How does an antibody grip a protein surface where acidic side chains lie among arginines and scattered nonpolar groups? Charges there need partners, and covering a polar group costs it its contact with water. This was the problem posed by a largely β-strand face of the DUF695 domain-containing protein from Actinoplanes.

Target sequence: MTEQAVQIGLDLDGEGLPTSEQVAAVRRLERSIEAAIAADDTGELDGDEFGGGQVTLYLYGPDADRLLASVEQLVKDFPAADRWAELRYGDLDDPSALERRIQL

Starting antibody Fv: VH: EVQLLESGPGLVKPSQTLSLTCTVSGGSFKRKRFVVSWIRQHPGKGLEWIGYIYKSGSTYYNPSLKSRVAMSVDTSKNQFSLTLSSVTAADTAVYYCARQRNFFRRLDIWGQGTLVTVSS VL: DIQMTQSPSSLSASVGDRVTIACRASQSIGYYLNWYQQKPGKAPKLLIYATSILASGVPSRFSGSGSGTDFTLTISSVRPEDFATYFCQQAYSPPLTFGQGTKVDIK

Computed backbone of the complex, before any changes:
Amino acid sequence: MTEQAVQIGLDLDGEGLPTSEQVAAVRRLERSIEAAIAADDTGELDGDEFGGGQVTLYLYGPDADRLLASVEQLVKDFPAADRWAELRYGDLDDPSALERRIQL
Amino acid sequence: EVQLLESGPGLVKPSQTLSLTCTVSGGSFKRKRFVVSWIRQHPGKGLEWIGYIYKSGSTYYNPSLKSRVAMSVDTSKNQFSLTLSSVTAADTAVYYCARQRNFFRRLDIWGQGTLVTVSS
Amino acid sequence: DIQMTQSPSSLSASVGDRVTIACRASQSIGYYLNWYQQKPGKAPKLLIYATSILASGVPSRFSGSGSGTDFTLTISSVRPEDFATYFCQQAYSPPLTFGQGTKVDIK
Repeated sequence: MTEQAVQIGLDLDGEGLPTSEQVAAVRRLERSIEAAIAADDTGELDGDEFGGGQVTLYLYGPDADRLLASVEQLVKDFPAADRWAELRYGDLDDPSALERRIQL
Repeated sequence: EVQLLESGPGLVKPSQTLSLTCTVSGGSFKRKRFVVSWIRQHPGKGLEWIGYIYKSGSTYYNPSLKSRVAMSVDTSKNQFSLTLSSVTAADTAVYYCARQRNFFRRLDIWGQGTLVTVSS
Repeated sequence: DIQMTQSPSSLSASVGDRVTIACRASQSIGYYLNWYQQKPGKAPKLLIYATSILASGVPSRFSGSGSGTDFTLTISSVRPEDFATYFCQQAYSPPLTFGQGTKVDIK
């Protein structure tokens, strides 16, 4: 089965480590994302990572466009200085897989 | 924060097998899709990519080394392993493990490196 | 394999200088080009990916441009901590390959 990916980037307008309030806000977003991808059966959330004033959310599924669509409004509504998505339309080791970066 | 640290013997005799481990510490190893690349840097030369391994155990090796290289993961120890068989002096290098991001095959977190010398 | 060739092999610069480093691929790699900085005795550090996107925490004096086969890393006003060796890396197809490096020394 081909695995596609969506990586959500959020700029939290800071440096280094996040505040406890920022972490809590991201955890709430993640719960909403998990609910949305479960409802639409578009994939899974495979965790997050904070660093450099940003957070990355790791999403995977069979169709990156459908996966992004299921969570896009939740991401757009999240208060952040900047938001983007990186999409991969195939397995990591597939040299023909297209990749895109989308401003949200 | 994710950190990577290589370990293994510094000296290996010709024709033997070089074995290294990369220990992952920090928060993000919980993710199912964690990818480690191995890279080496020959003395006075540039960087050579050896291959990568998913936390799931799936691998992709540089064709130039494929016949001699093997990689594995022990998820209970947060460790990735590299073996390189039938070594010669040409395998002398600093060996790095690095986290490979799923997008644009970028290596965004590197271990500090470990020198392996192949000598009689 | 896709060969990556950097120029110059070395250069000298004074603090405050604009520094440019070129990287050429043996075939088109689109925008799949990453840059790394390496200081003596240290591991490489990711600076730029996908030609022009700054990695987290990298100062804005670093920039990248190019496409296809020809790429450039620019340091707009070099600082003491920027004296290092810089490597480009193609991310288009495995095996991943690196340029031979460009050493930037203090003048």

All structures and outcomes here were computed, and none was confirmed by experiment. Antibody residues are marked HC (heavy chain) or LC (light chain) and numbered sequentially along each chain; unmarked residues belong to the target. Each trial was compared with the parent, the best design up to that point.

## Trial 1: HC Asn102

When HC Asn102 to Tyr was modeled, the complex was stabilized. In CDR-H3, the asparagine had hydrogen-bonded to Tyr60 and, through the backbone, to Arg88. Tyrosine gave up those bonds but lay against both residues, while HC Arg101 gained a hydrogen bond to Gln7. A broad ring probably suited these flat side chains. This variant became the parent.

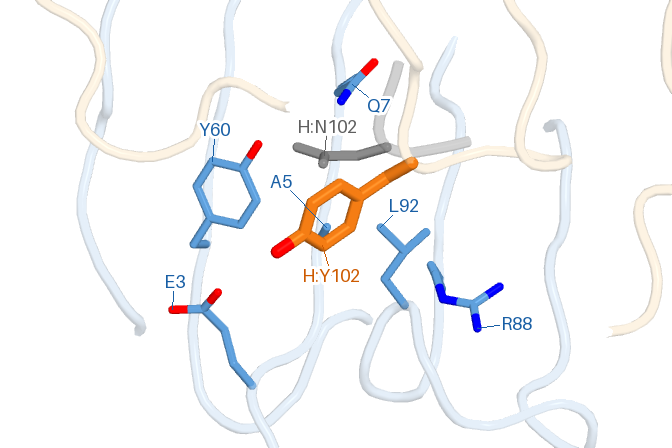
HC Asn102 to Tyr near Tyr60 and Arg88, with the old side chain gray, the new one orange and target residues blue. Here and below, any dashes link polar atoms that lie close in one sampled model; some don't hold up in repeat predictions, and the text doesn't count them.

## Trial 2: HC Arg31, HC Arg105 and LC Tyr49

With HC Arg31 to Phe, HC Arg105 to Phe and LC Tyr49 to His together, engagement was predicted to be severely impaired. No reliable binding arrangement emerged. In the parent, these positions had supplied, respectively, a salt bridge to Glu49, a hydrogen bond to the Leu92 backbone, and hydrogen bonds to Glu86 and Arg101. No single change could be blamed, and all were discarded.

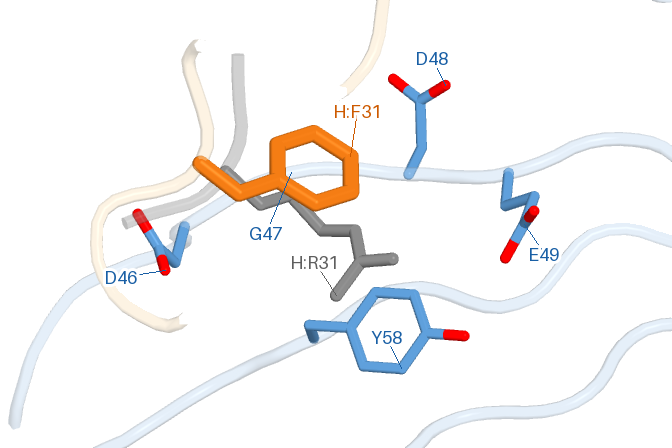
HC Arg31 to Phe, shown with Asp46, Gly47, Glu49 and Tyr58.

## Trial 3: HC Tyr52

HC Tyr52 to Leu seemed to leave predicted affinity lower. The CDR-H2 tyrosine had rested on Leu92 and hydrogen-bonded to Asp93, whereas leucine kept no consistent contact. It probably lacked both the reach and the hydroxyl for this target loop, so tyrosine stayed.

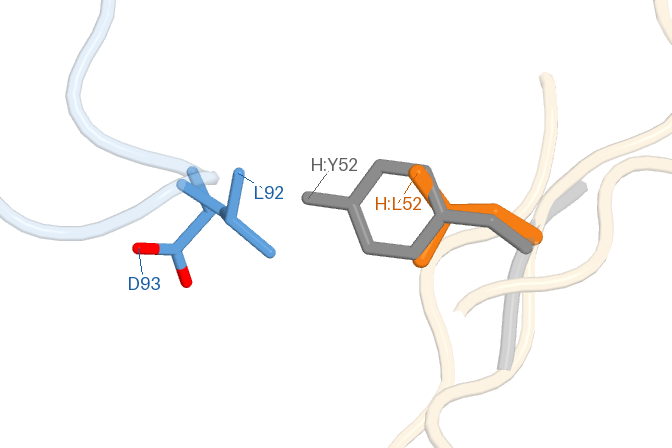
HC Tyr52 to Leu, shown with Leu92 and Asp93.

## Trial 4: HC Arg99

Predicted affinity for the HC Arg99 to Leu variant fell sharply. This CDR-H3 arginine had formed a salt bridge with Glu49, which leucine scarcely reached. HC Arg101 took up pairing with Glu49 but lost its bond to Gln7, apparently a poor substitute for the original arrangement. The parent was kept.

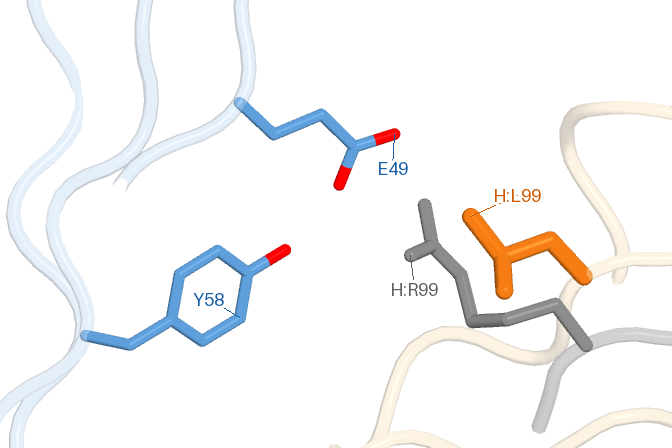
HC Arg99 to Leu, shown with Glu49 and Tyr58.

## Trial 5: HC Phe103

For HC Phe103 to Val, the model expected binding to rise substantially. Valine lost the ring's contact with Ala5 but still met Gln7, Glu86, Leu87 and Arg88. Next door, HC Phe104 gained packing against Glu86, Arg100 and Arg101. The smaller side chain may have let CDR-H3 settle against the strands, showing how a change can act through a neighbor. It was carried forward.

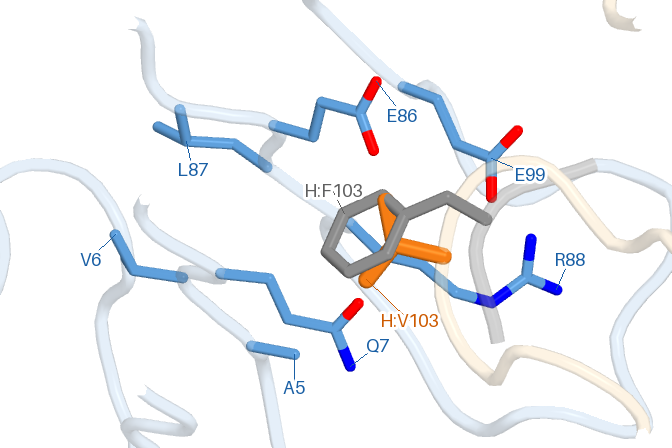
HC Phe103 to Val, shown with Ala5, Gln7, Glu86, Leu87 and Arg88.

## Trial 6: LC Pro94

Modeling LC Pro94 to Phe gave a more stable complex. The CDR-L3 proline had made no lasting contact, but phenylalanine reached Leu92 and Asp93, plausibly covering exposed nonpolar surface. HC Tyr102 also gained hydrogen bonds to the backbones of Glu3 and Gly90, and HC Val103 met Glu99. This became the new parent.

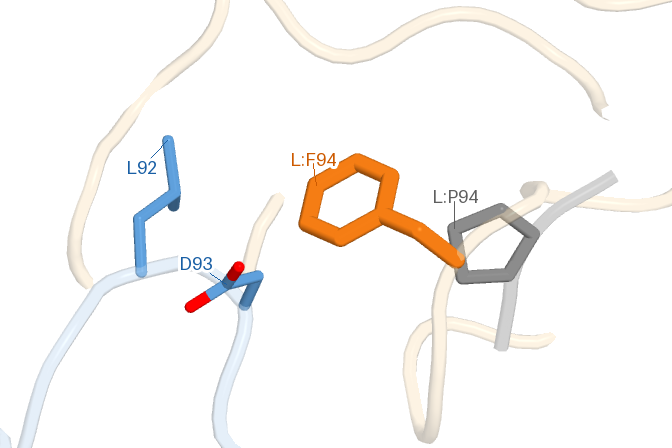
LC Pro94 to Phe, shown with Leu92 and Asp93.

## Trial 7: HC Val36

With HC Val36 to Leu, engagement was expected to be preserved. Neither side chain at this CDR-H1 position made steady contact with the target, so the extra carbon presumably had little to offer. The change was not adopted.

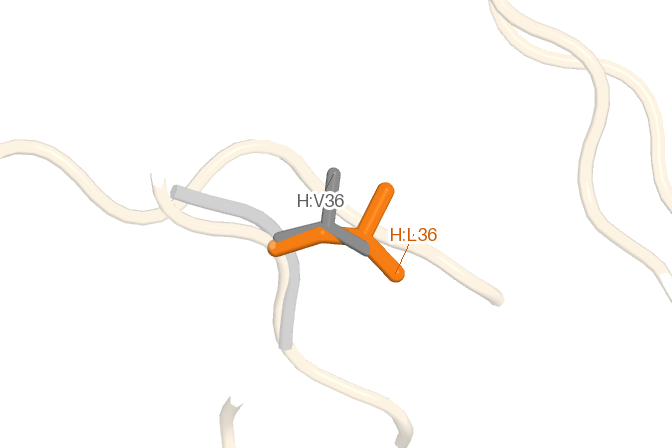
HC Val36 to Leu, with no target residue close enough to be drawn.

## Trial 8: HC Tyr102

HC Tyr102 to Trp appeared to leave predicted affinity where it was. Tryptophan kept the packing on Ala5, Tyr60, Arg88, Asp91 and Leu92 and added Glu3, but of tyrosine's hydrogen bonds to the target backbone it retained only the one to Gly90. Extra surface may have offset the lost bonds. Tyrosine remained.

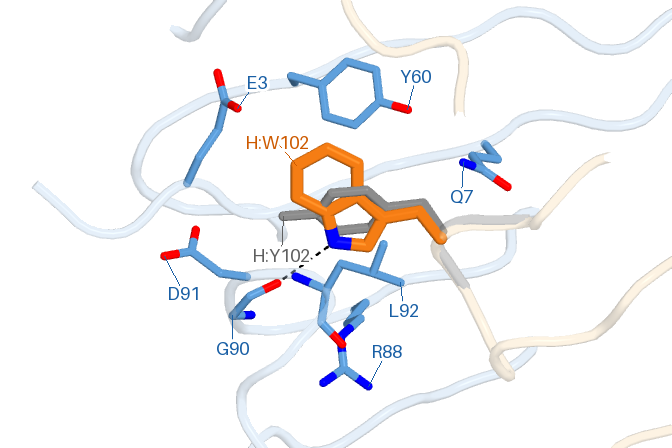
HC Tyr102 to Trp, shown with Glu3, Tyr60, Arg88, Gly90 and Leu92.

## Trial 9: LC Tyr49

Predicted affinity for the LC Tyr49 to Trp variant went down. This framework tyrosine had hydrogen-bonded to both Glu86 and Arg101, as a hydroxyl can by donating and accepting. Tryptophan only grazed them, and LC Ile53 lost its contact with Arg101. An aromatic ring alone seemed insufficient, and the change was dropped.

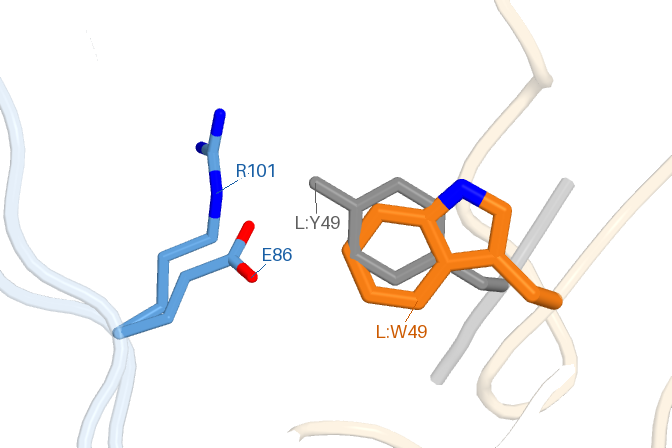
LC Tyr49 to Trp, shown with Glu86 and Arg101.

## Trial 10: HC Arg31

For HC Arg31 to Ser, the model expected binding to fall. The CDR-H1 arginine had stretched over Asp46, Gly47 and Tyr58 and formed a salt bridge with Glu49. Serine offered just a hydrogen bond to Asp46, and HC Glu1 lost its bond to the Gly52 backbone. Length and charge probably both mattered, and arginine was retained.

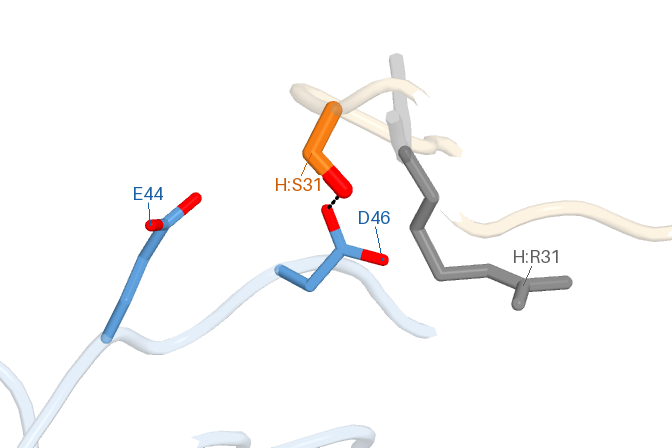
HC Arg31 to Ser near Glu44 and Asp46, with the old binder laid onto the new pose.

## Trial 11: LC Tyr49

When LC Tyr49 to Arg was modeled, the complex was destabilized. In place of tyrosine's hydrogen bonds, arginine formed a salt bridge with Glu86 but brought positive charge close to Arg101. HC Phe104 also lost contact with Arg100 and Arg101. Satisfying one member of this oppositely charged pair apparently came at the other's expense, so the parent stood.

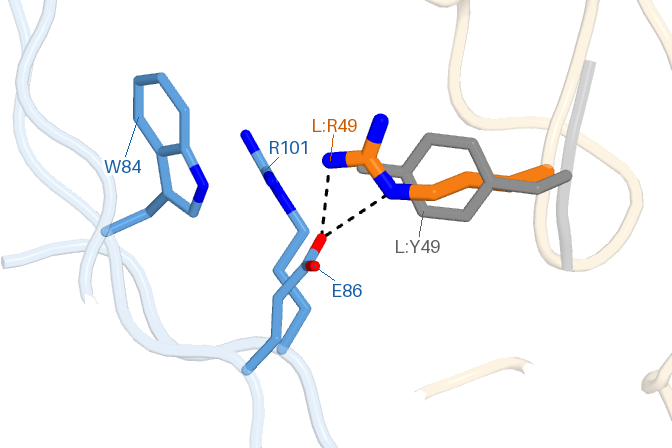
LC Tyr49 to Arg, shown with Trp84, Glu86 and Arg101.

## Trial 12: HC Val103

With HC Val103 to Asn, engagement was predicted to be impaired. Asparagine hydrogen-bonded to Gln7 and the Glu86 backbone but gave up valine's packing on Leu87, Arg88 and Glu99. HC Phe104 again lost Arg100 and Arg101. Taken with the earlier phenylalanine, this suggested a preference for a side chain both compact and nonpolar. Valine stayed.

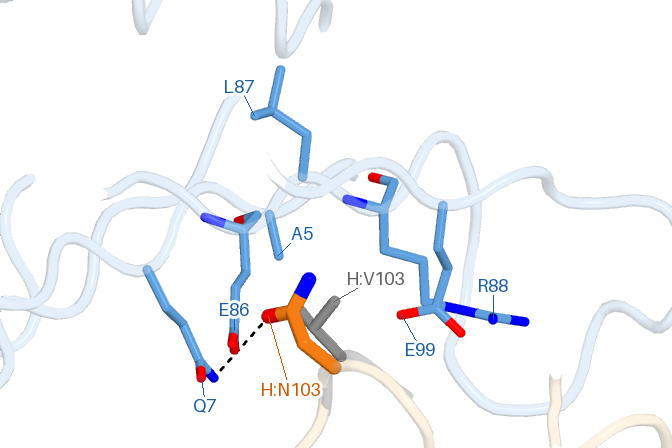
HC Val103 to Asn, shown with Gln7, Glu86, Leu87, Arg88 and Glu99.

## Trial 13: HC Tyr102

HC Tyr102 to His seemed to leave predicted affinity unchanged. Histidine hydrogen-bonded to Tyr60 and packed on Tyr60 and Leu92, losing tyrosine's other contacts. The contacts did not explain why this cost so little, although all three aromatic residues tried here fared alike. The parent was kept.

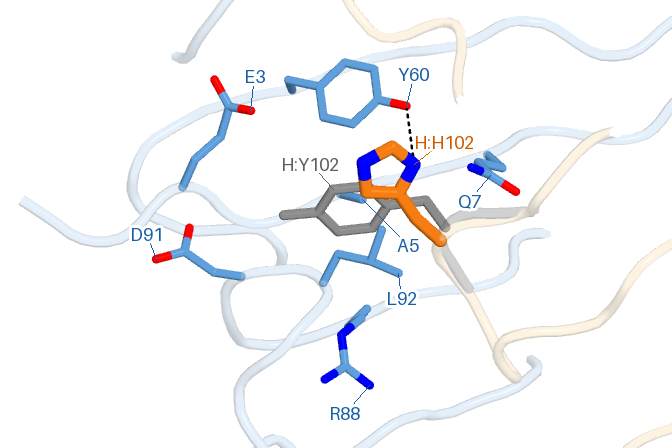
HC Tyr102 to His, shown with Tyr60, Arg88 and Leu92.

## Trial 14: HC Arg106

Predicted affinity for the HC Arg106 to Phe variant stayed about the same. The CDR-H3 salt bridge to Glu86 vanished with no new contact in its place, and HC Arg101 lost its bond to Gln7. Salt bridges can contribute little when water competes for the charges, which may have applied here. The change was not kept.

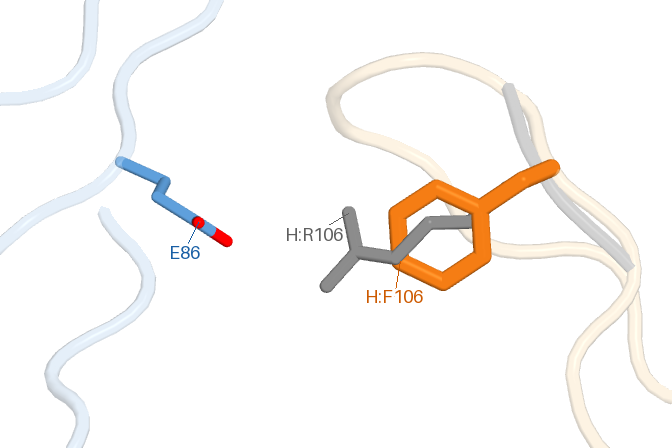
HC Arg106 to Phe, shown with Glu86.

## Trial 15: HC Ser28, HC Arg106 and LC Tyr32

For HC Ser28 to Ala, HC Arg106 to Pro and LC Tyr32 to Lys combined, the model expected binding to fall steeply. It could not place the antibody with confidence. HC Ser28 had made no regular contact, HC Arg106 had paired with Glu86, and LC Tyr32 had rested on Glu99. Proline might have distorted CDR-H3, but this trial could not isolate a cause. The set was discarded.

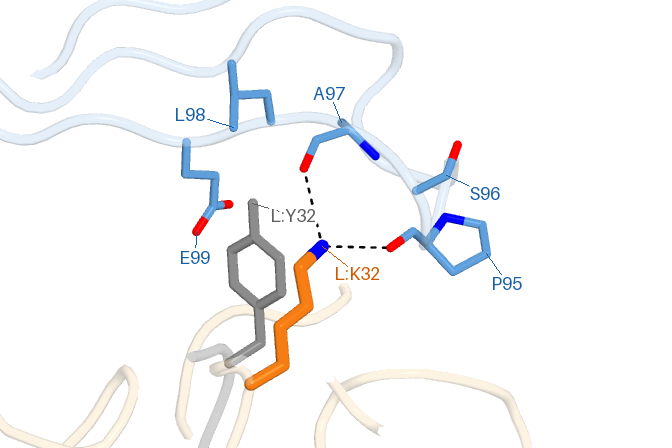
LC Tyr32 to Lys, shown with Pro95, Ala97 and Glu99.

## Trial 16: HC Val35, HC Arg105 and LC Tyr32

When HC Val35 to Ile, HC Arg105 to Leu and LC Tyr32 to Lys were modeled together, the complex was stabilized. Both heavy-chain positions still packed on Leu92, and the leucine removed a positive charge from beside Arg88. The CDR-L1 lysine left Glu99, against which LC Tyr31 now packed, and hydrogen-bonded to the backbones of Pro95 and Ala97, though it brought its own charge near Arg88. No one change could be credited, but the lysine was evidently tolerable in this company. All were kept.

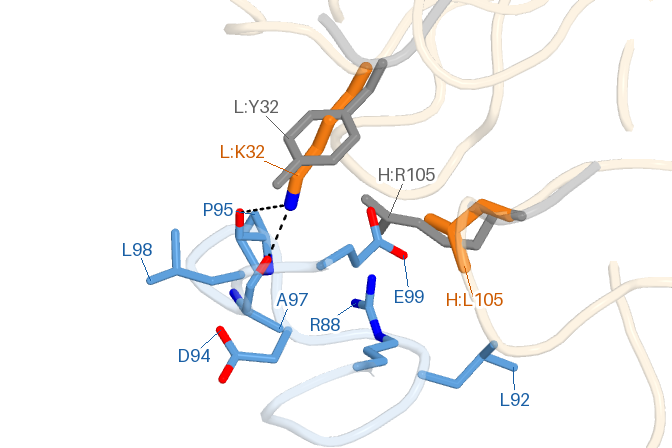
HC Arg105 to Leu and LC Tyr32 to Lys, shown with Arg88, Leu92, Pro95, Ala97 and Glu99.

## What the predictions favored

Trial 16 gave the best design overall, with a confidently modeled interface and predicted binding far better than at the start. It carried HC Ile35, HC Tyr102, HC Val103, HC Leu105, LC Lys32 and LC Phe94.

Final sequence: VH: EVQLLESGPGLVKPSQTLSLTCTVSGGSFKRKRFIVSWIRQHPGKGLEWIGYIYKSGSTYYNPSLKSRVAMSVDTSKNQFSLTLSSVTAADTAVYYCARQRYVFLRLDIWGQGTLVTVSS VL: DIQMTQSPSSLSASVGDRVTIACRASQSIGYKLNWYQQKPGKAPKLLIYATSILASGVPSRFSGSGSGTDFTLTISSVRPEDFATYFCQQAYSFPLTFGQGTKVDIK

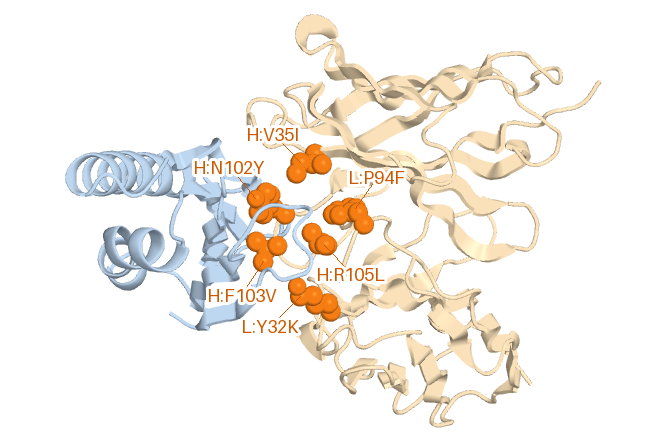
The final complex, with the target pale blue, the binder pale orange and side chains that differ from the start as orange spheres.

The predictions favored positive charge facing the acidic strand residues. HC Arg31 and HC Arg99 paired with Glu49, while HC Lys32 and HC Arg33, never varied, met Glu44 and Asp46. At the center, they favored an aromatic residue at HC 102 against Tyr60 and a compact nonpolar one at HC 103, with HC Phe104 packed alongside.

Around Leu92, they favored nonpolar cover from HC Tyr52 and LC Phe94, joined by HC Ile35 and HC Leu105, which were only tested as part of a set. Between Glu86 and Arg101, the neutral hydroxyl of LC Tyr49 served best.

The changes to avoid, by these predictions, were removing the arginines facing Glu49, putting a bulky or polar residue at HC 103, trading HC Tyr52 for leucine, and placing tryptophan or a positive charge at LC 49.